Designing a minibinder for large ribosomal subunit protein uL6

Target: MSRVGKKPIAVPSGVDFSVKDNVVTVKGPKGTLTKEFNNNITIKLEDGHITVERPNDEPFMRAIHGTTRALINNMVKGVHEGYRKTLTLVGVGYRAATKGKGLEISLGYSHPVIIDEIPGITFSVEKNTTIHIDGVEKELVGQVAANIRAKRPPEPYKGKGVKYADEHIRRKEGKKS

Starting binder: MMELYEEFFEAKKSPEAMELYEEMKRVVDSYGGRPLSQEVLERLLRKAYEVFKDDPDAFHRVVSYLQNYRQYLRERRQQ

Folding the sequences together gives this model.
């Protein structure tokens, strides 16, 4: 039995956690999230700590248990600190600016890439080449970042395109032979 | 803005992942915004486990979607 898989989640000050009928609500300085979880998993708040328990050790149930703990942990951190993904534009003339609550991105195409406002997401741009994507829901922030990167992924020779700020791009150093 | 797996890497990882995506879409569409029955939900979750048991991040996303798909559908209707 793994002690890491059963480790309680501490609720930070400033975050309110509640659960009823396996619907979890967390509220914090960055916002509020509500999600429903599998009815077989027991979720409790005890002495400022969230515990997640499974009814048996069936492999499927162990997976649902671990997923439930991970998702609740993401919700708590999200409403407390928020999640941010940062993208960097690499290439001459590639630039971004906010457009209302969305983005306009010049990526060398014949027309700019327009990203409309996404509920739960805040865009910001630094020095026209750095895009910050902020939100409380980790999964949404990650998805939005991946979708924007996909508009022009980094190419292998000069690394031109949209990359994650912490992404290591393996570049080809010239032609083979 | 958000499609189940058409823009997610998970559906493109294998034929089995694509088949699961298609089944999930058919089932969710047939419910028209109503909650899935617990029997149907568990059946889909068990299929997702078999498809993604070696990819916990993918499994987390599928589980979150299936248990909360009505919230995601409301977001999509604004498209």
């Amino acid at each position: 039995m793994s002690r890491v898989g059963k480790k309680p989640i501490a609720v930070p000050s400033g975050v309110d956690f509640s659960v009823k009928d396996n619907v979890v609500t967390v509220k914090g300085p960055k916002g509020t999230l509500t999600k429903e979880f599998n009815n077989n998993i027991t979720i409790k708040l005890e002495d400022g700590h969230i515990t997640v328990e499974r009814p048996n050790d069936e492999p499927f149930m162990r997976a649902i248990h671990g997923t439930t703990r991970a998702l609740i942990n993401n919700m708590v951190k999200g409403v407390h600190e928020g999640y941010r993904k940062t993208l960097t534009l690499v290439g001459v003339g590639y630039r971004a600016a906010t457009k209302g609550k969305g983005l306009e991105i010049s990526l060398g195409y014949s027309h700019p890439v327009i990203i409309d406002e996404i509920p739960g997401i805040t865009f910001s741009v630094e020095k026209n080449t750095t895009i910050h994507i902020d939100g409380v829901e980790k999964e949404l922030v990650g998805q939005v970042a991946a979708n924007i990167r996909a508009k022009r992924p980094p190419e292998p020779y000069k690394g031109k395109g949209v990359k994650y700020a912490d992404e290591h791009i393996r570049r080809k150093e010239g032609k083979k032979s | 803005m958000m499609e189940l797996y058409e823009e997610f890497f998970e559906a493109k990882k294998s034929p089995e992942a694509m088949e699961l995506y298609e089944e999930m879409k058919r089932v969710v569409d047939s419910y028209g915004g109503r909650p899935l029955s617990q029997e149907v939900l568990e059946r889909l979750l068990r299929k997702a486990y078999e498809v993604f048991k070696d990819d916990p991040d993918a499994f987390h996303r599928v589980v979150s979607y299936l248990q909360n798909y009505r919230q995601y559908l409301r977001e999509r209707r604004q498209q």

Every structure and binding outcome here is computed, and none has been measured.

Problem. In the binder's helix 3, Glu42 grazes target Asn40 and Phe60, and Tyr49 covers target Pro59, Phe60 and Ala63. In helix 4, Asn68 meets target Lys35 and Glu36. Do Glu42→Gln, Tyr49→Leu and Asn68→Trp improve or worsen binding?

Solution. They worsen predicted binding greatly. Gln42 touches Phe60, leucine misses Pro59, and tryptophan turns toward target Glu137 and Leu140 as the binder shifts. No single replacement can be blamed.

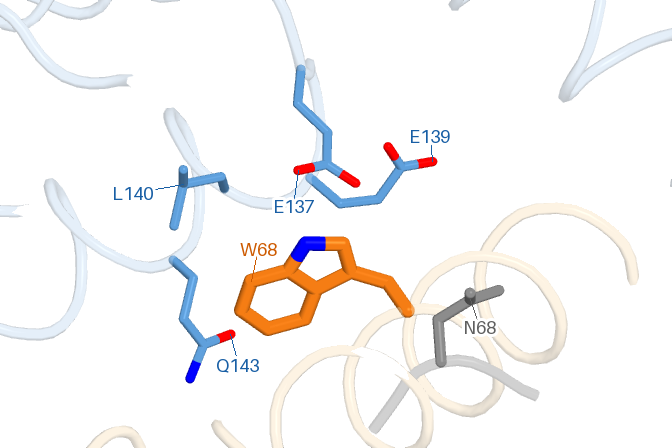
Asn68→Trp near target Glu137, Glu139, Leu140 and Gln143, with the old side chain gray, the new orange and the target blue. Each close-up shows one of several predicted models, with close polar atoms joined by dashes; the description keeps to bonds found in a majority of the models.

Problem. At two of the same positions, might Tyr49→Val and Asn68→Phe wreck binding?

Solution. Yes, a large loss is predicted. Valine also misses target Pro59, while phenylalanine lies against target Lys35 and Glu137 but loses the hydrogen bond to Glu36's backbone. A greasy ring probably suits these charged neighbours poorly.

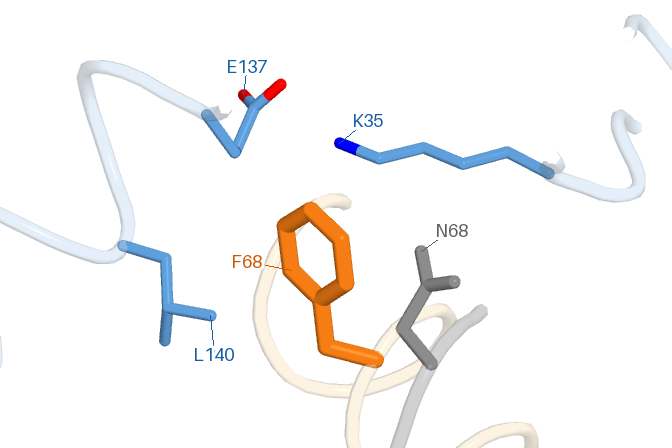
Asn68→Phe near target Lys35, Glu137 and Leu140.

Problem. Binder Glu7, in helix 1, hydrogen-bonds to target Asn147; Val62 has no steady partner, and Gln71 brushes target Thr34. Which binds more strongly, the incumbent or a candidate with Glu7→Gln, Val62→Ala and Gln71→His?

Solution. The candidate, by prediction, so it becomes the incumbent. Gln7 keeps the bond and also packs against Asn147, while Ala62 and His71 make no steady contact. The binder shifts, bringing its Gln38 to the target's Phe37–Asn38 loop, which may help.

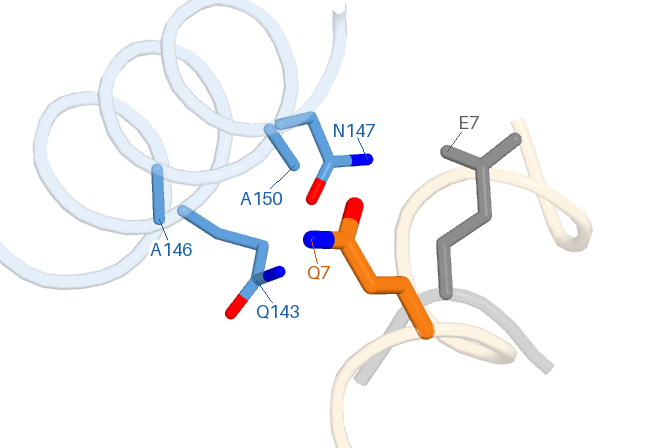
Glu7→Gln near target Gln143, Ala146, Asn147 and Ala150.

Problem. Binder Leu41 touches target Asn38, Arg46 forms a salt bridge with target Glu58, and Tyr65 lies against target Glu139 and hydrogen-bonds to Gln143. Gain, loss or no change from Leu41→Ile, Arg46→Asn and Tyr65→Arg?

Solution. A large predicted loss. Ile41 loses contact and Asn46 cannot form the bridge. Arg65 pairs with Glu139 but gives up Gln143, and the new charge pair apparently cannot compensate.

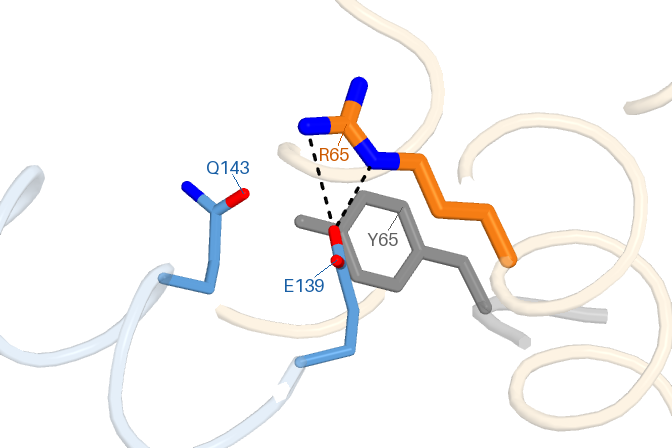
Tyr65→Arg near target Glu139 and Gln143.

Problem. Binder Leu4, in helix 1, packs against target Val144 and Asn147; Glu6 is free, and Glu75 skims target Pro119. Do Leu4→Ile, Glu6→Arg and Glu75→Val weaken binding?

Solution. No, predicted binding strengthens, and all three carry forward. Ile4 settles against target Ile118, Leu140 and Gln143, a plausible hydrophobic fit. Arg6 and Val75 touch nothing steadily, though shedding negative charge could matter.

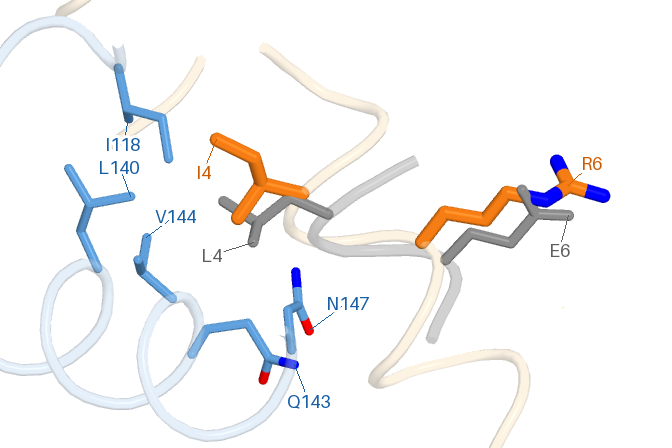
Leu4→Ile and Glu6→Arg with target Ile118, Leu140, Gln143, Val144 and Asn147.

Problem. Binder Gln7 hydrogen-bonds to target Ala146 and Asn147, Ser30 in helix 2 is free, and Tyr65 holds target Glu139 and Gln143. Do Gln7→Glu, Ser30→Glu and Tyr65→Phe improve or worsen binding?

Solution. They worsen it in the model. Glu7 keeps only its Asn147 bond, Glu30 stays free, and Phe65 loses its contacts, suggesting that tyrosine's hydroxyl anchors the ring.

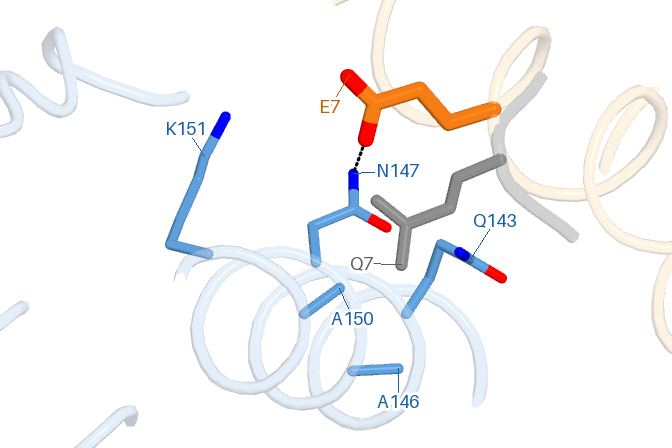
Gln7→Glu near target Ala146, Asn147, Ala150 and Lys151.

Problem. Binder Leu41 rests on target Phe37 and Asn38, Tyr49 on the target's Phe60 patch, and Phe59 in helix 4 on target Ala63, Ile64 and Thr67. Are Leu41→Tyr, Tyr49→Asp and Phe59→Leu cause for worry?

Solution. Yes, predicted binding collapses, with no reliable placement of the binder. Losing both rings and putting a charge against a hydrophobic surface is a likely cause.

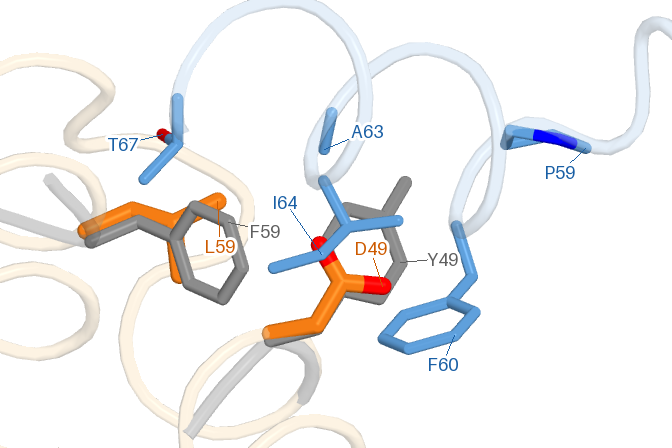
Tyr49→Asp and Phe59→Leu with target Pro59, Phe60, Ala63, Ile64 and Thr67.

Problem. Late in helix 4, binder Arg70 pairs with target Glu36, and Tyr72 touches target Pro119. How do Arg70→Tyr and Tyr72→Phe rank against the incumbent?

Solution. They look equivalent in predicted binding, and the incumbent stays. Tyr70 hydrogen-bonds to Glu36, perhaps standing in for the salt bridge. Phe72 leaves Pro119 at little apparent cost.

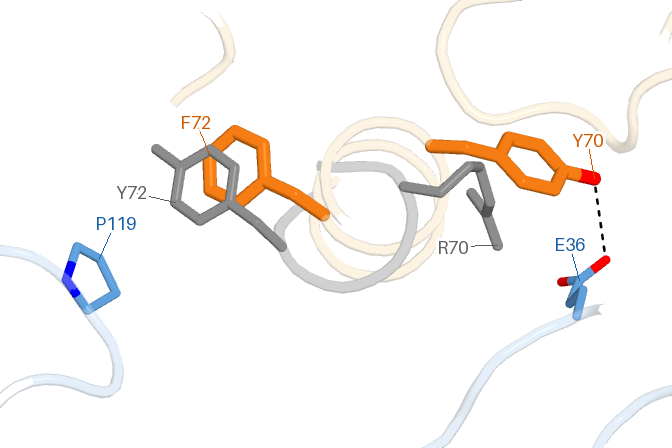
Arg70→Tyr and Tyr72→Phe with target Glu36 and Pro119.

Problem. Binder Ile4 sits against target Ile118 and Leu140, Phe8 grazes target Gln143, and Tyr49 covers the target's Phe60 patch. Gain, loss or no change from Ile4→Ala, Phe8→Tyr and Tyr49→Thr?

Solution. A heavy predicted loss. Ala4 hardly reaches the target, Tyr8 has no steady contact, and Thr49 misses target Ala63. The smaller side chains probably leave two patches underfilled.

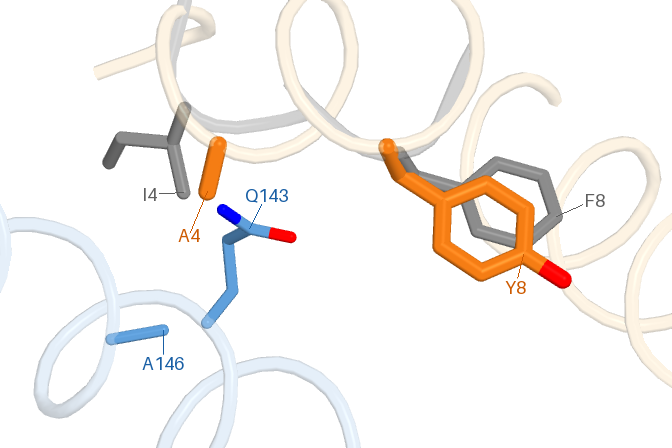
Ile4→Ala and Phe8→Tyr with target Gln143 and Ala146.

Problem. Binder Gln38, in helix 3, hydrogen-bonds to target Phe37, Asn38 and Asn39; Tyr49 covers the target's Phe60 patch, and Arg74 touches target Thr34. Do Gln38→Asn, Tyr49→Val and Arg74→Ser make a weaker binder?

Solution. Yes, much weaker by prediction. The binder's new Asn38 only brushes Asn39, Val49 keeps only Phe60, and Ser74 loses contact. Each seems too short for its partners.

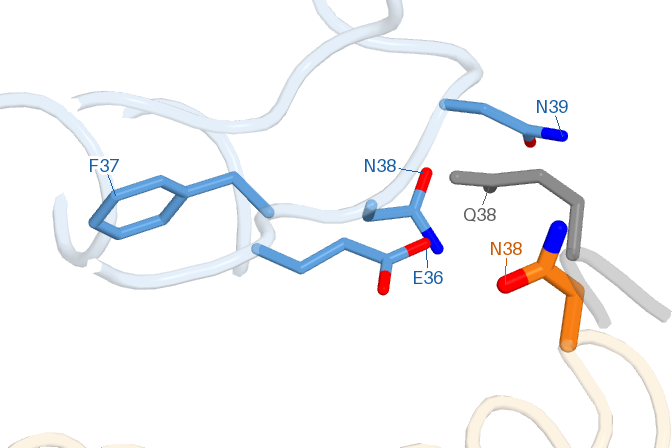
Gln38→Asn near target Glu36, Phe37, Asn38 and Asn39.

Problem. Binder Gln7 bonds to target Ala146 and Asn147, and Ser64 in helix 4 to target Glu139. Do Gln7→Arg and Ser64→Ala improve or worsen binding?

Solution. They improve predicted binding, giving a new incumbent. Both give up their hydrogen bonds: Arg7 packs against target Ala150, and Ala64 against Glu139. New pairings of binder Glu42 with target Asn38 and binder Arg74 with target Glu36 may contribute, as may alanine's preference for helices.

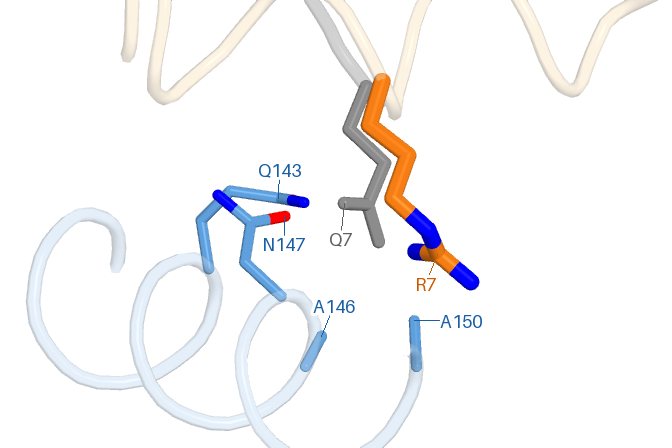
Gln7→Arg near target Gln143, Ala146, Asn147 and Ala150.

Problem. Binder Ile4 touches target Ile118 and Leu140, Gln38 grips the target's Asn38 loop, and Arg46 pairs with target Glu58. Might Ile4→Trp, Gln38→His and Arg46→Met damage binding?

Solution. Yes, binding is predicted to worsen. Trp4 reaches target Ile115, Val144 and Ile148 but leaves Leu140, His38 loses the loop's hydrogen bonds, and Met46 drops the salt bridge. The extra hydrophobic contact seems insufficient to repay these losses.

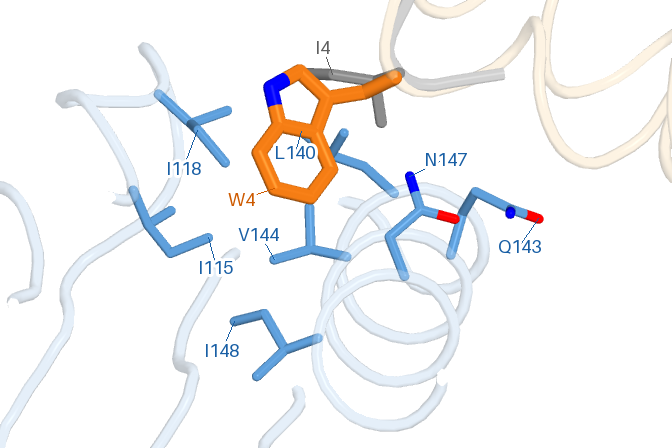
Ile4→Trp near target Ile115, Ile118, Leu140, Val144 and Ile148.

Problem. Binder Pro35, in a loop, grazes target Glu36, Gln67 bonds to that residue's backbone, and Arg46 pairs with target Glu58. How do Pro35→Arg, Arg46→His and Gln67→His rank against the incumbent?

Solution. Predicted binding is level, so the incumbent remains. His67 keeps the backbone bond, and His46 still touches target Phe60. Either the lost Glu58 bridge matters little, or Arg35's new bridge to Glu36 offsets it.

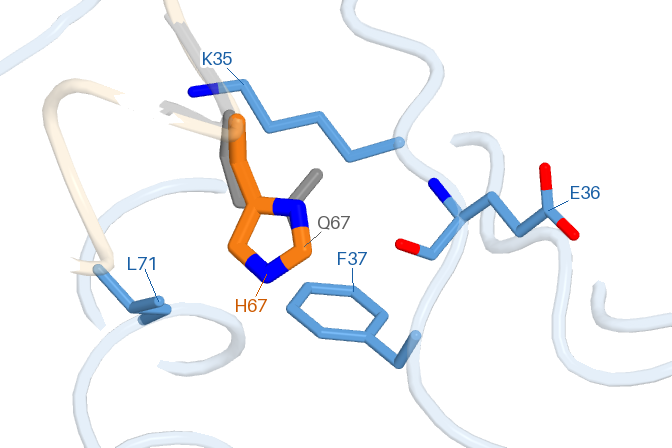
Gln67→His near target Lys35, Glu36, Phe37 and Leu71.

Problem. Binder Tyr49 spans target Pro59, Phe60 and Ala63, and Arg70 pairs with target Glu36. Gain, loss or no change from Tyr49→Leu and Arg70→Tyr?

Solution. A large predicted loss. Tyr70 again bonds to Glu36, as in an earlier neutral candidate, so suspicion falls on Leu49, which misses Pro59. Hydrophobicity without the ring's breadth seems inadequate.

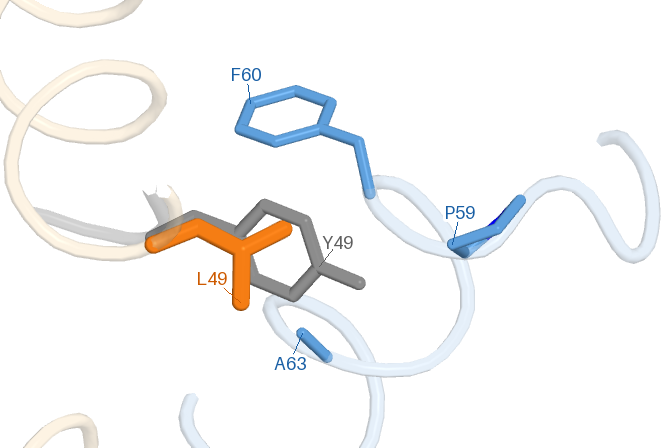
Tyr49→Leu near target Pro59, Phe60 and Ala63.

Problem. Binder Ile4 and Tyr49 cover hydrophobic target patches, and Glu42 hydrogen-bonds to target Asn38 and Asn40. Do Ile4→Glu, Glu42→Pro and Tyr49→Arg weaken binding?

Solution. Yes, severely in the prediction, which finds no dependable arrangement. Charges on both patches and a proline within helix 3 are all plausible causes.

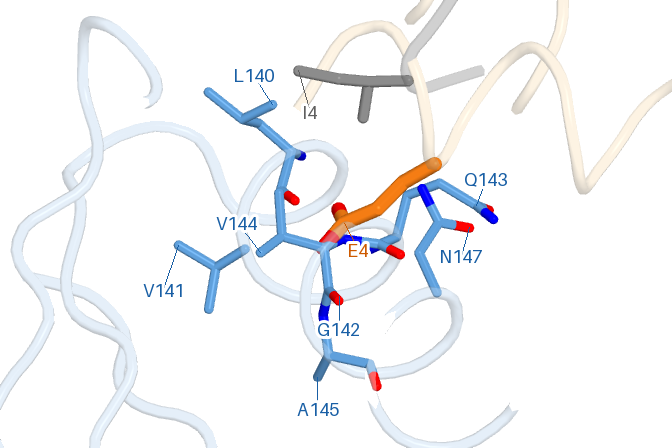
Ile4→Glu near target Leu140, Gln143, Val144 and Asn147.

Problem. In helix 4, binder Arg61 hydrogen-bonds to target Gln143, and Asn68 to target Lys35. Do Arg61→Pro and Asn68→Val improve or worsen binding?

Solution. They worsen predicted binding sharply. Both bonds vanish, although Val68 still touches target Glu137. Proline probably also distorts this central helix.

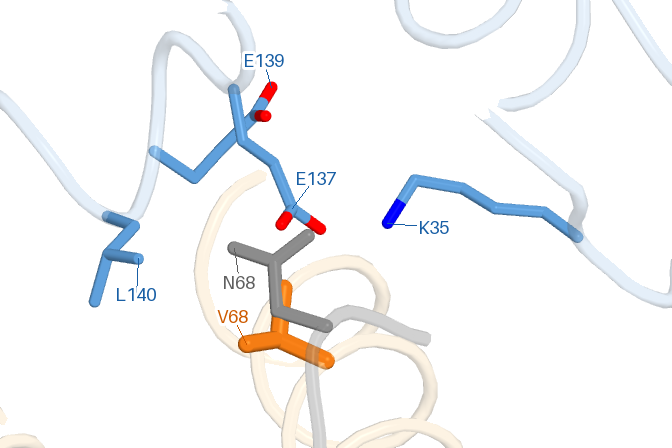
Asn68→Val near target Lys35, Glu137, Glu139 and Leu140.

Problem. Binder Leu41 touches target Phe37 and Asn38, Phe59 covers target Ala63, Ile64 and Thr67, and His71 now lies along the target's Leu33–Lys35 strand. Are Leu41→Tyr, Phe59→Val and His71→Asn cause for worry?

Solution. Yes, a steep drop is predicted. Tyr41 adds a bond to the backbone of target Glu36, but Val59 scarcely reaches Thr67 and Asn71 leaves the strand. The lost packing likely dominates.

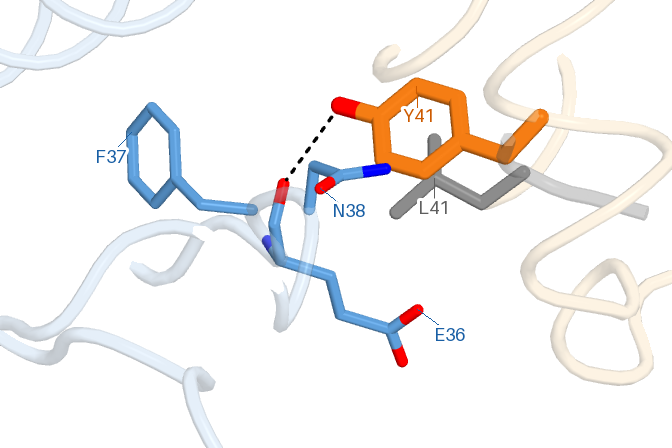
Leu41→Tyr near target Glu36, Phe37 and Asn38.

Problem. Binder Leu36, in a loop, has no steady partner, while Glu42 bonds to target Asn38 and Asn40. Which binds more strongly, the incumbent or a candidate with Leu36→Glu and Glu42→Asp?

Solution. The incumbent, by prediction. The binder's new Glu36 stays free, while the shorter Asp42 keeps only Asn38, and binder Gln38 loses bonds to the same loop. Reach probably matters here.

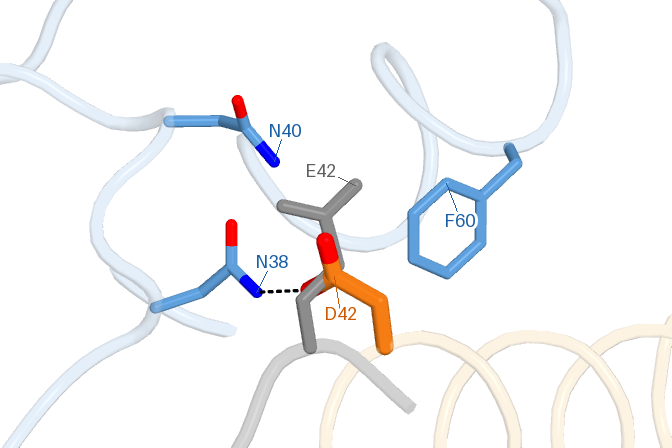
Glu42→Asp near target Asn38, Asn40 and Phe60.

The best design carries Leu4→Ile, Glu6→Arg, Glu7→Arg, Val62→Ala, Ser64→Ala, Gln71→His and Glu75→Val, and is predicted to bind far better than the start, with a confidently modelled interface.

Final binder: MMEIYRRFFEAKKSPEAMELYEEMKRVVDSYGGRPLSQEVLERLLRKAYEVFKDDPDAFHRAVAYLQNYRHYLRVRRQQ

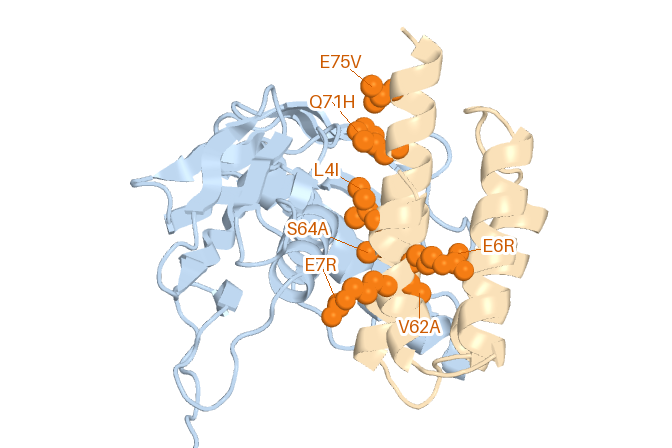
The final complex, with the target pale blue, the binder pale orange and side chains changed from the start as orange spheres.

Although no replacement is tested alone, the predictions favor aromatic rings at binder positions 49 and 59, covering the target's surface from Pro59 to Thr67; every candidate replacing either fares far worse. They favor isoleucine at binder position 4 against target Ile118 and Leu140, arginine at 7, and tyrosine at 65 with its hydroxyl available to target Gln143.

Along the target's Leu33–Asn40 stretch, they favor polar binder side chains with enough reach: Gln38, Glu42, Asn68, His71 and Arg74. Binder positions 46, 67, 70 and 72 appear more tolerant. The things to avoid are small or charged residues on the hydrophobic patches, hydrophobic residues at 68, shorter side chains at 38 and 42, and proline inside the contacting helices.